Engineer: The site's most distinctive residue is a tryptophan on a helix near the end of the target, a DUF4468 domain-containing protein from Acinetobacter modestus.

The target sequence is: MSNFQKAILICITTLSISACNNPFKNKFEAEFCWAESAKKSEYDVIKQNIDLFAVNAAKKYWTESGLEWTPTETEKVKKMLRYKITNHYVKAVSEDGNSISCGATVNVLINAGTEEKTALSTTSNMVFDLYKSENNTFTTIITENDLIKLKALMNIVSMNDALQNQASEYWNESSKN

The starting minibinder is: MIDAEIYKVKKSLPEKGLEEGKIVFVMQIIIQGRTAALVQFKDDDGDMDFRIISLEEAEELIN

In silico complex, binder last:
Amino acid sequence: MSNFQKAILICITTLSISACNNPFKNKFEAEFCWAESAKKSEYDVIKQNIDLFAVNAAKKYWTESGLEWTPTETEKVKKMLRYKITNHYVKAVSEDGNSISCGATVNVLINAGTEEKTALSTTSNMVFDLYKSENNTFTTIITENDLIKLKALMNIVSMNDALQNQASEYWNESSKN
Amino acid sequence: MIDAEIYKVKKSLPEKGLEEGKIVFVMQIIIQGRTAALVQFKDDDGDMDFRIISLEEAEELIN
């Protein structure tokens, strides 16, 4: 089994591809959830979705305020975001072995502007579904429910000033006893 | 703790506009160096709104 697992160096498909030296002939194994190719695929899927949602939310707010959006603004938004994925585990392996569900802890950090003092971060458990694809590759999909979690975070990016003000007010009220 | 999920408000926080039965998204955040819960929801006009509350308040809100 261990040698067979080495043969399943899965290529990440639409978001990443692993050029596997061995043909894949069999089922996903539980250890795949912490294989480097799976981890990279998960990171790539998270990054692509969050970058997209954050840019779209910021762009909407920006243009509705009468401002012109340029590629410079897109890059600024992406640079505000950092991602960590840890604590990988197996949630399920399908009976036919053609898919595997891997859970992990996803931490997203947001810096408002260039100063670290306004950092916002979230942590959530997310599940990634990985499916065997043609050409000895696989496709990684974020579940619909977890995608909703990521979209909710992106609303915050566009409204960071209001959020920071409300937090400040909340902490001041709490200190009054 | 609190999993980032969609919840139905079970115990209201009327001063925050969070009424029993309201559908909200709740997540744990760290902001300004402190841990809190963020509650996101659509207001009566359909626009996104949010409230920052303590983790303890959030636990009561959804349980």

Analyst: The structures and binding effects discussed here are all computed, not measured. The binder has 63 residues, so any higher number belongs to the target. Its second strand pairs with a target strand at Ser121, while side chains from its sheet meet the helices bearing Lys149, Ile156, Leu163 and that tryptophan, Trp171. Each mutant is compared with the reference, the best design so far.

Engineer: What comes of changing isoleucine 29 to leucine and isoleucine 30 to threonine, both on the second strand?

Analyst: The modelled interface improves greatly, and this mutant becomes the reference. Thr30 keeps the backbone hydrogen bond to Ser121 and also rests against it, so a small polar side chain may suit that neighbour. Leu29 gives up Leu120 and only grazes the target. These contacts hardly explain so large a gain, and neither change can be credited alone.

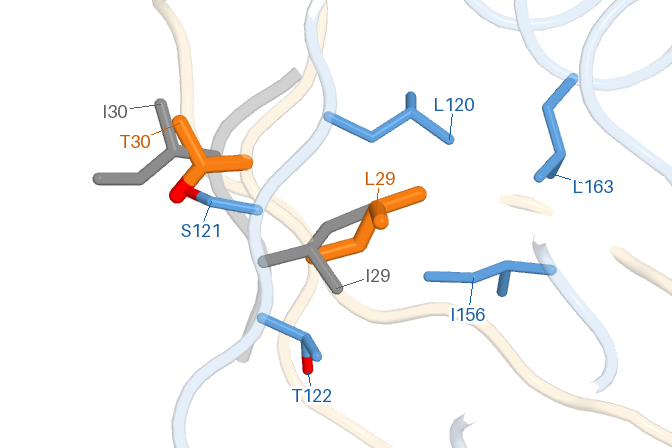
Isoleucine 29 to leucine and isoleucine 30 to threonine near Leu120 and Ser121, with old side chains gray, new ones orange and target residues blue. The close-ups each come from a single predicted structure, whose polar contacts are dashed; a bond that most other predictions lack is treated as absent in the text.

Engineer: And isoleucine 31 to arginine, next along that strand?

Analyst: Predicted binding is improved, and Arg31 is carried forward. Isoleucine lies against Leu120, Leu163, Gln164 and Ala167. Arginine runs along Thr118, Ala119, Leu120 and Trp171 and hydrogen bonds to Gln164 and Ser168, while Leu29 now meets Leu120 and Trp171. A long nonpolar stem ending in hydrogen bond donors seems to suit this mixed surface.

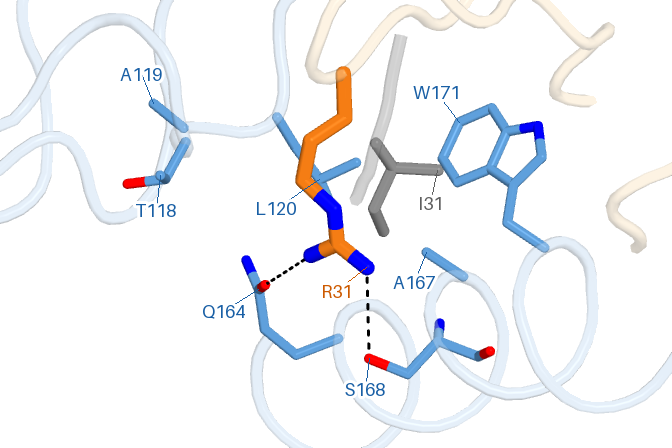
Isoleucine 31 to arginine near Gln164, Ser168 and Trp171, with the old binder overlaid on the new pose.

Engineer: How about leucine 38 to tryptophan on the third strand, with phenylalanine 50 to methionine on the fourth?

Analyst: The modelled interface deteriorates sharply, and the mutant cannot be placed reliably. In the reference, Phe50 covers Ile156, Met159, Ala162, Leu163 and Gln166, with Leu38 at the edge of that patch. Losing the ring or crowding its surroundings could each be responsible.

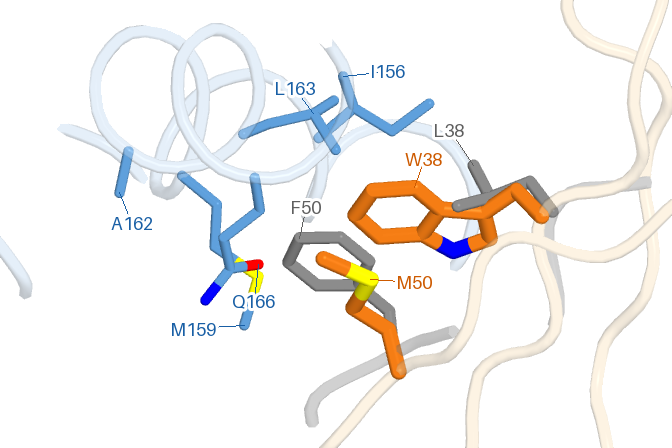
Leucine 38 to tryptophan and phenylalanine 50 to methionine near Ile156, Met159 and Leu163.

Engineer: Take glutamine 32 to aspartate, methionine 48 to tyrosine and isoleucine 62 to valine.

Analyst: Predicted binding is essentially unchanged, so the reference stays. Loop residue 32 trades Thr118 for Lys117. On the fourth strand, Tyr48 leans on Asn155 as methionine does, and position 62, in the binder's helix, has no lasting contact either way.

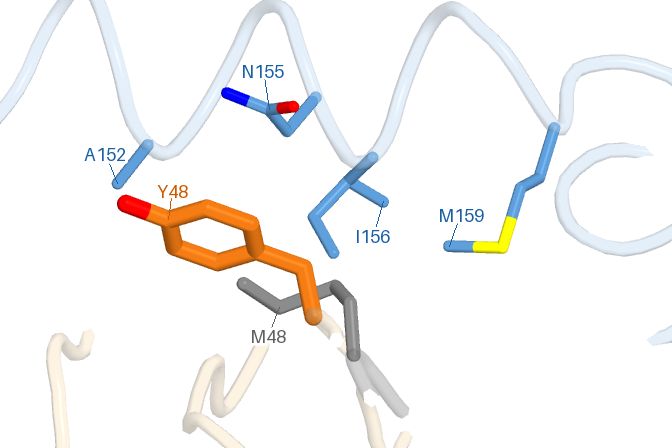
Methionine 48 to tyrosine near Ala152, Asn155 and Met159.

Engineer: What about arginine 31 to tyrosine with methionine 48 to lysine?

Analyst: Predicted binding is greatly reduced. Tyr31 still reaches Thr118, Leu120 and Trp171 but makes neither hydrogen bond to Gln164 or Ser168, and Leu29 leaves Trp171. Lys48 adds a hydrogen bond to Asn155. The missing arginine bonds are a plausible cause, though the lysine may contribute.

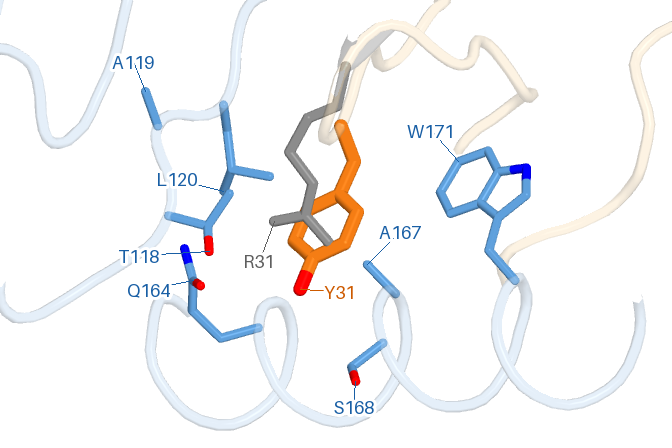
Arginine 31 to tyrosine near Leu120, Ser168 and Trp171.

Engineer: Suppose we change glutamine 28 to leucine, arginine 31 to asparagine and phenylalanine 50 to tryptophan.

Analyst: The modelled interface deteriorates, and the binder shifts. Its strand pairing slides, with the backbone of residue 28 bonding to Ser121 instead of Thr123, and Thr30 pairing with Ala119. The shorter Asn31 bonds to the Lys117 backbone in place of Gln164 and Ser168. Trp50 keeps the phenylalanine's partners and adds a hydrogen bond to Gln166, so the trouble may lie on the second strand.

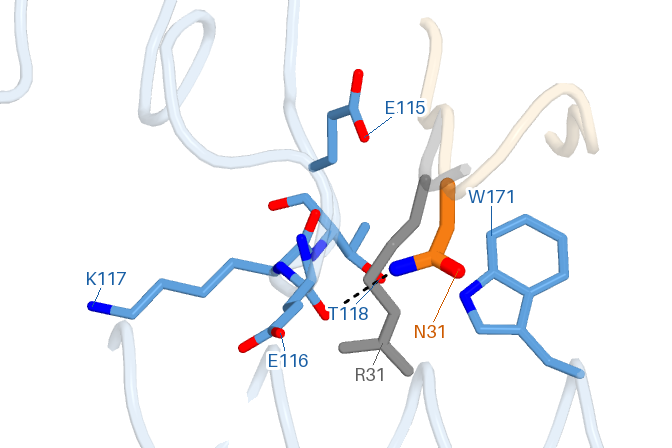
Arginine 31 to asparagine near Lys117, Thr118 and Trp171, with the old binder overlaid on the new pose.

Engineer: And alanine 36 to serine with phenylalanine 50 to leucine?

Analyst: Predicted binding falls steeply, with no dependable arrangement to inspect. In the reference, Ala36 on the third strand sits against Tyr170 and Trp171. Serine would put a hydroxyl beside those rings, and leucine would offer less surface to the patch around Met159. Either might be costly.

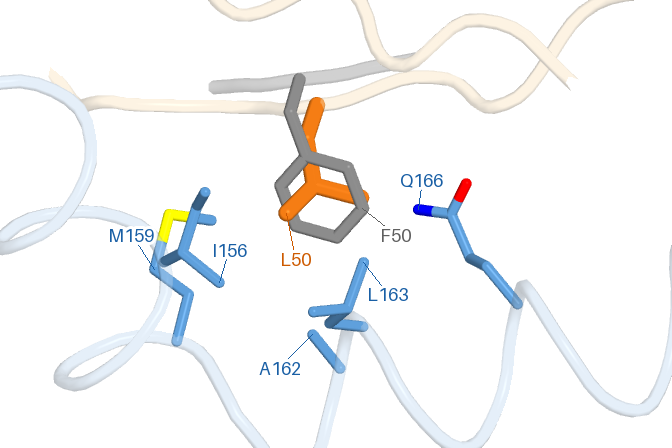
Phenylalanine 50 to leucine near Ile156, Met159 and Leu163.

Engineer: What follows from glutamate 5 to arginine, leucine 29 to proline and arginine 34 to valine?

Analyst: The modelled interface deteriorates severely, leaving the binder's position uncertain. All three are suspects. Arg5 replaces the first strand's salt bridge partner for Lys149 with a like charge. Proline lacks a backbone amide hydrogen and tends to distort strands. Valine may be too short to reach Trp171 from the third strand as Arg34 does.

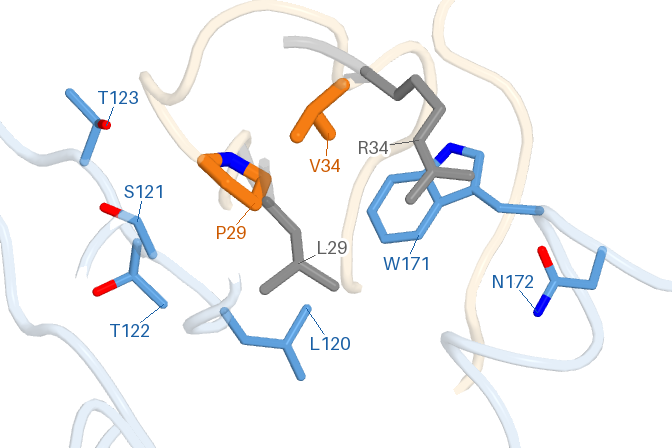
Leucine 29 to proline and arginine 34 to valine near Leu120 and Trp171, with the mutant overlaid on the reference pose.

Engineer: How do glutamine 28 to arginine and threonine 35 to isoleucine fare?

Analyst: Predicted binding stays about level, and neither is kept. Arg28 lies against Thr123, where glutamine makes a backbone hydrogen bond. Position 35, on the third strand, only brushes Trp171 with either side chain.

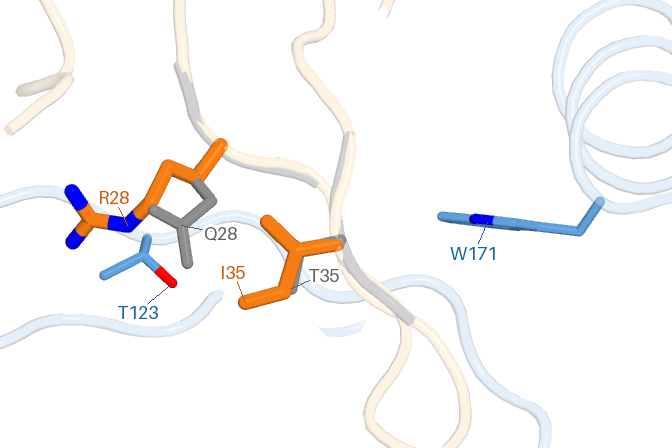
Glutamine 28 to arginine and threonine 35 to isoleucine near Thr123 and Trp171.

Engineer: Consider alanine 4 to serine, in a loop, with arginine 31 to isoleucine.

Analyst: Predicted binding is reduced. Ser4 hydrogen bonds to the Thr123 backbone, but Ile31 returns to Leu163 and Ala167, without arginine's hydrogen bonds or its contact with Trp171. Leu29 also loses Leu120 and Trp171. This agrees with the earlier comparison of the two residues at position 31 alone.

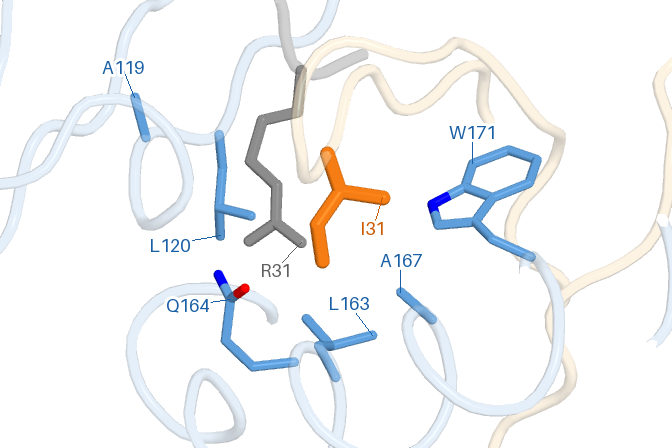
Arginine 31 to isoleucine near Leu120, Leu163 and Ala167, with the old binder overlaid on the new pose.

Engineer: What about phenylalanine 25 to isoleucine, leucine 38 to alanine and isoleucine 52 to valine?

Analyst: The modelled interface deteriorates a great deal. On the second strand, Ile25 keeps Ala152 but loses Lys149 and Leu153. On the fourth, Val52 keeps Gln166 and Tyr170 but loses Ala167. Ala38 merely skims Ile156. Shrinking three side chains probably thins the sheet's nonpolar face, though their shares cannot be separated.

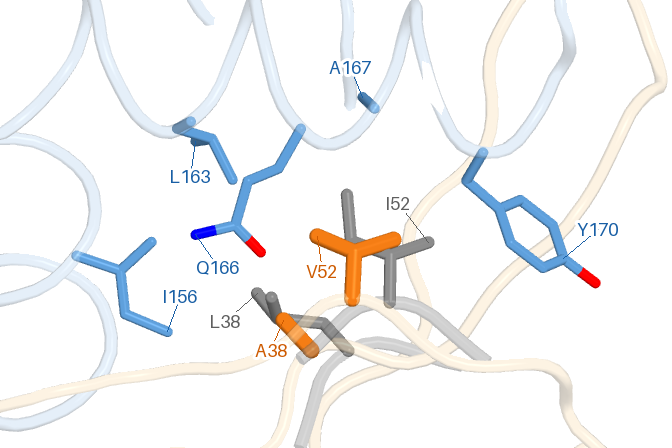
Isoleucine 52 to valine and leucine 38 to alanine near Ile156, Ala167 and Tyr170.

Engineer: And leucine 29 to isoleucine with arginine 31 to isoleucine?

Analyst: Predicted binding is much reduced. Ile31 again lacks the bonds to Gln164 and Ser168, and Ile29 leaves Leu120 and Trp171 for faint contact with Ser121 and Thr122. New hydrogen bonds from Gln32 to Gln164 do not compensate. The drop exceeds that of the Ser4 and Ile31 mutant, hinting that leucine matters at 29, although the two also differ at position 4.

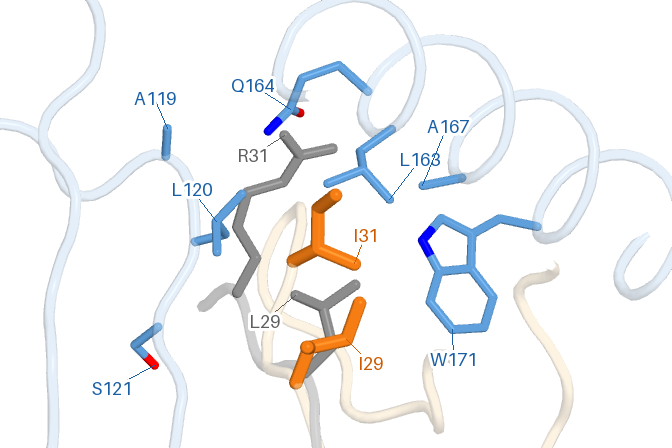
Leucine 29 and arginine 31 to isoleucine near Leu120 and Trp171, with the old binder overlaid on the new pose.

Engineer: Take isoleucine 6 to glutamine, threonine 30 to valine and leucine 38 to lysine.

Analyst: The modelled interface deteriorates. Gln6, on the first strand, loses a slight contact with Ile148. Val30 keeps the backbone bond to Ser121 but has no hydroxyl, and Lys38 lies against Leu163. A charge beside that nonpolar patch may be unfavorable, but this mutant does not isolate it.

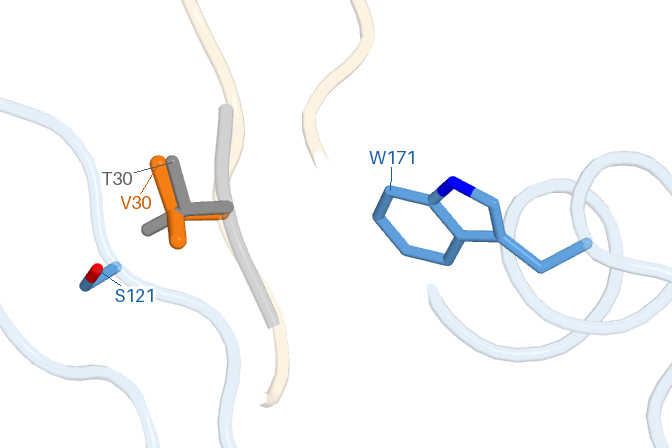
Threonine 30 to valine, shown with Ser121 and Trp171.

Engineer: What does glutamine 32 to aspartate do alone?

Analyst: It leaves predicted binding about the same, and the reference stands. The loop exchanges contact with Thr118 for a backbone hydrogen bond to Lys117, apparently an even trade.

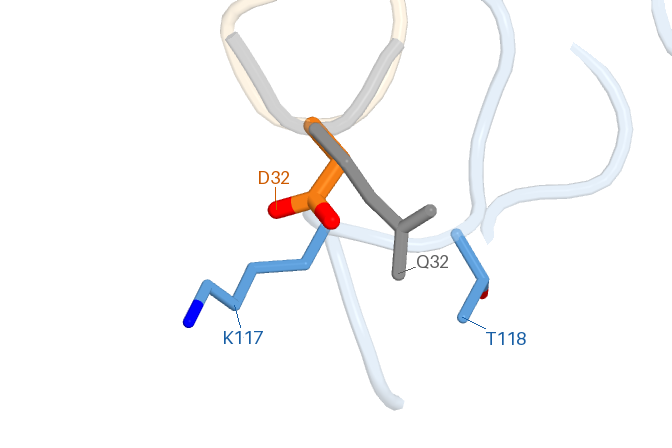
Glutamine 32 to aspartate near Lys117 and Thr118.

Engineer: And glutamine 32 to aspartate together with methionine 27 to glutamine and glutamine 40 to isoleucine?

Analyst: The modelled interface improves, and all three enter the reference. On the third strand, Gln40 bonds to the Ala152 backbone and touches Ile156, whereas Ile40 nestles against Ala152, Leu153 and Ile156, a nonpolar group that should suit it. Gln27, on the second strand, keeps Thr122 and releases Leu153. Asp32 only grazes Lys117 and is neutral alone, so the gain probably comes from 27, 40 or both.

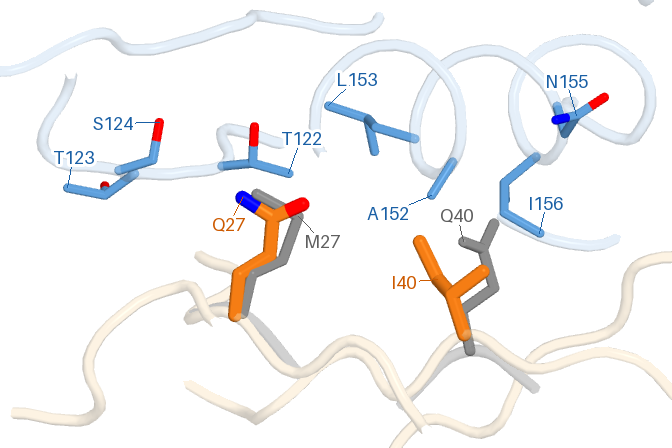
Glutamine 40 to isoleucine and methionine 27 to glutamine near Thr122, Ala152, Leu153 and Ile156.

Engineer: How about phenylalanine 25 to tyrosine, glutamine 27 to tyrosine and arginine 31 to aspartate?

Analyst: Predicted binding drops sharply. Tyr25 moves from Lys149 to Ala152, and Tyr27 bonds to the backbones of Lys149 and Leu153. Asp31 touches Leu120 and bonds to Trp171, but loses Thr118, Ala119, Gln164 and Ser168. That fits a need for arginine's reach and donors, though the tyrosines may share the blame.

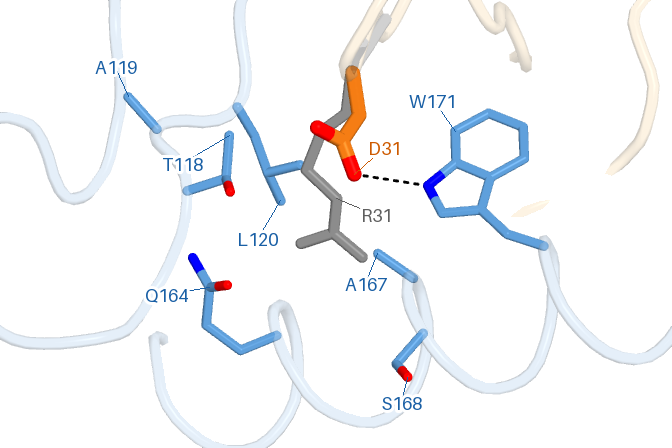
Arginine 31 to aspartate near Leu120, Gln164, Ser168 and Trp171.

Engineer: What comes of glutamate 5 to aspartate, glutamine 27 to asparagine and aspartate 49 to histidine?

Analyst: The modelled interface holds roughly steady, so the reference remains. Though shorter, Asp5 preserves the salt bridge with Lys149, and Asn27 still meets Thr122. Position 49, on the fourth strand, stays at the fringe near Met159.

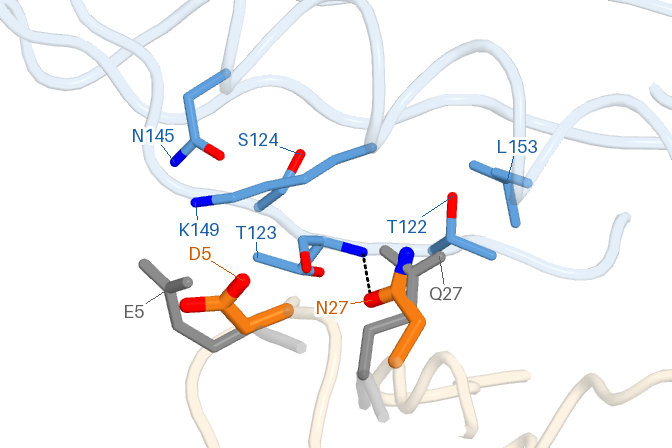
Glutamine 27 to asparagine and glutamate 5 to aspartate near Thr122 and Lys149.

Engineer: Which design is best overall?

Analyst: The one carrying Gln27, Leu29, Thr30, Arg31, Asp32 and Ile40. Its interface is modelled with confidence, and its predicted binding is greatly improved over the start. Its sequence is: MIDAEIYKVKKSLPEKGLEEGKIVFVQQLTRDGRTAALVIFKDDDGDMDFRIISLEEAEELIN

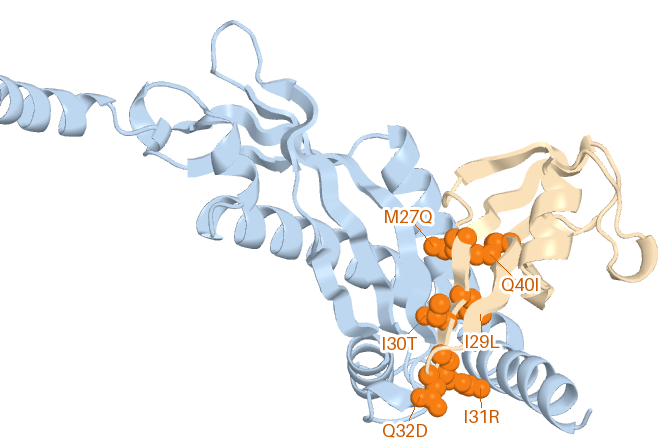
The whole final complex, with the target pale blue, the binder pale orange and side chains that differ from the start as orange spheres.

Engineer: So what does this target want from a binder?

Analyst: The predictions favor a strand paired with Ser121 through Thr30, with Leu29 against Leu120 and Trp171. The clearest preference is arginine at 31, which lies along Trp171 and bonds to Gln164 and Ser168. Against the helices, they favor a nonpolar face: small Ala36 by Tyr170 and Trp171, Ile40 by Leu153 and Ile156, aromatic Phe50 over Met159 and Leu163, and Ile52 by Ala167. Phe25 and an acidic residue at 5 meet Lys149, while positions 32, 35 and 49 appear tolerant.

Every mutant that replaces Arg31 has reduced predicted binding. The predictions also disfavor proline in the pairing strand, positive charge at 5 or 38, tryptophan at 38 and smaller side chains on the nonpolar face, though those cautions rest on mutants with several changes at once.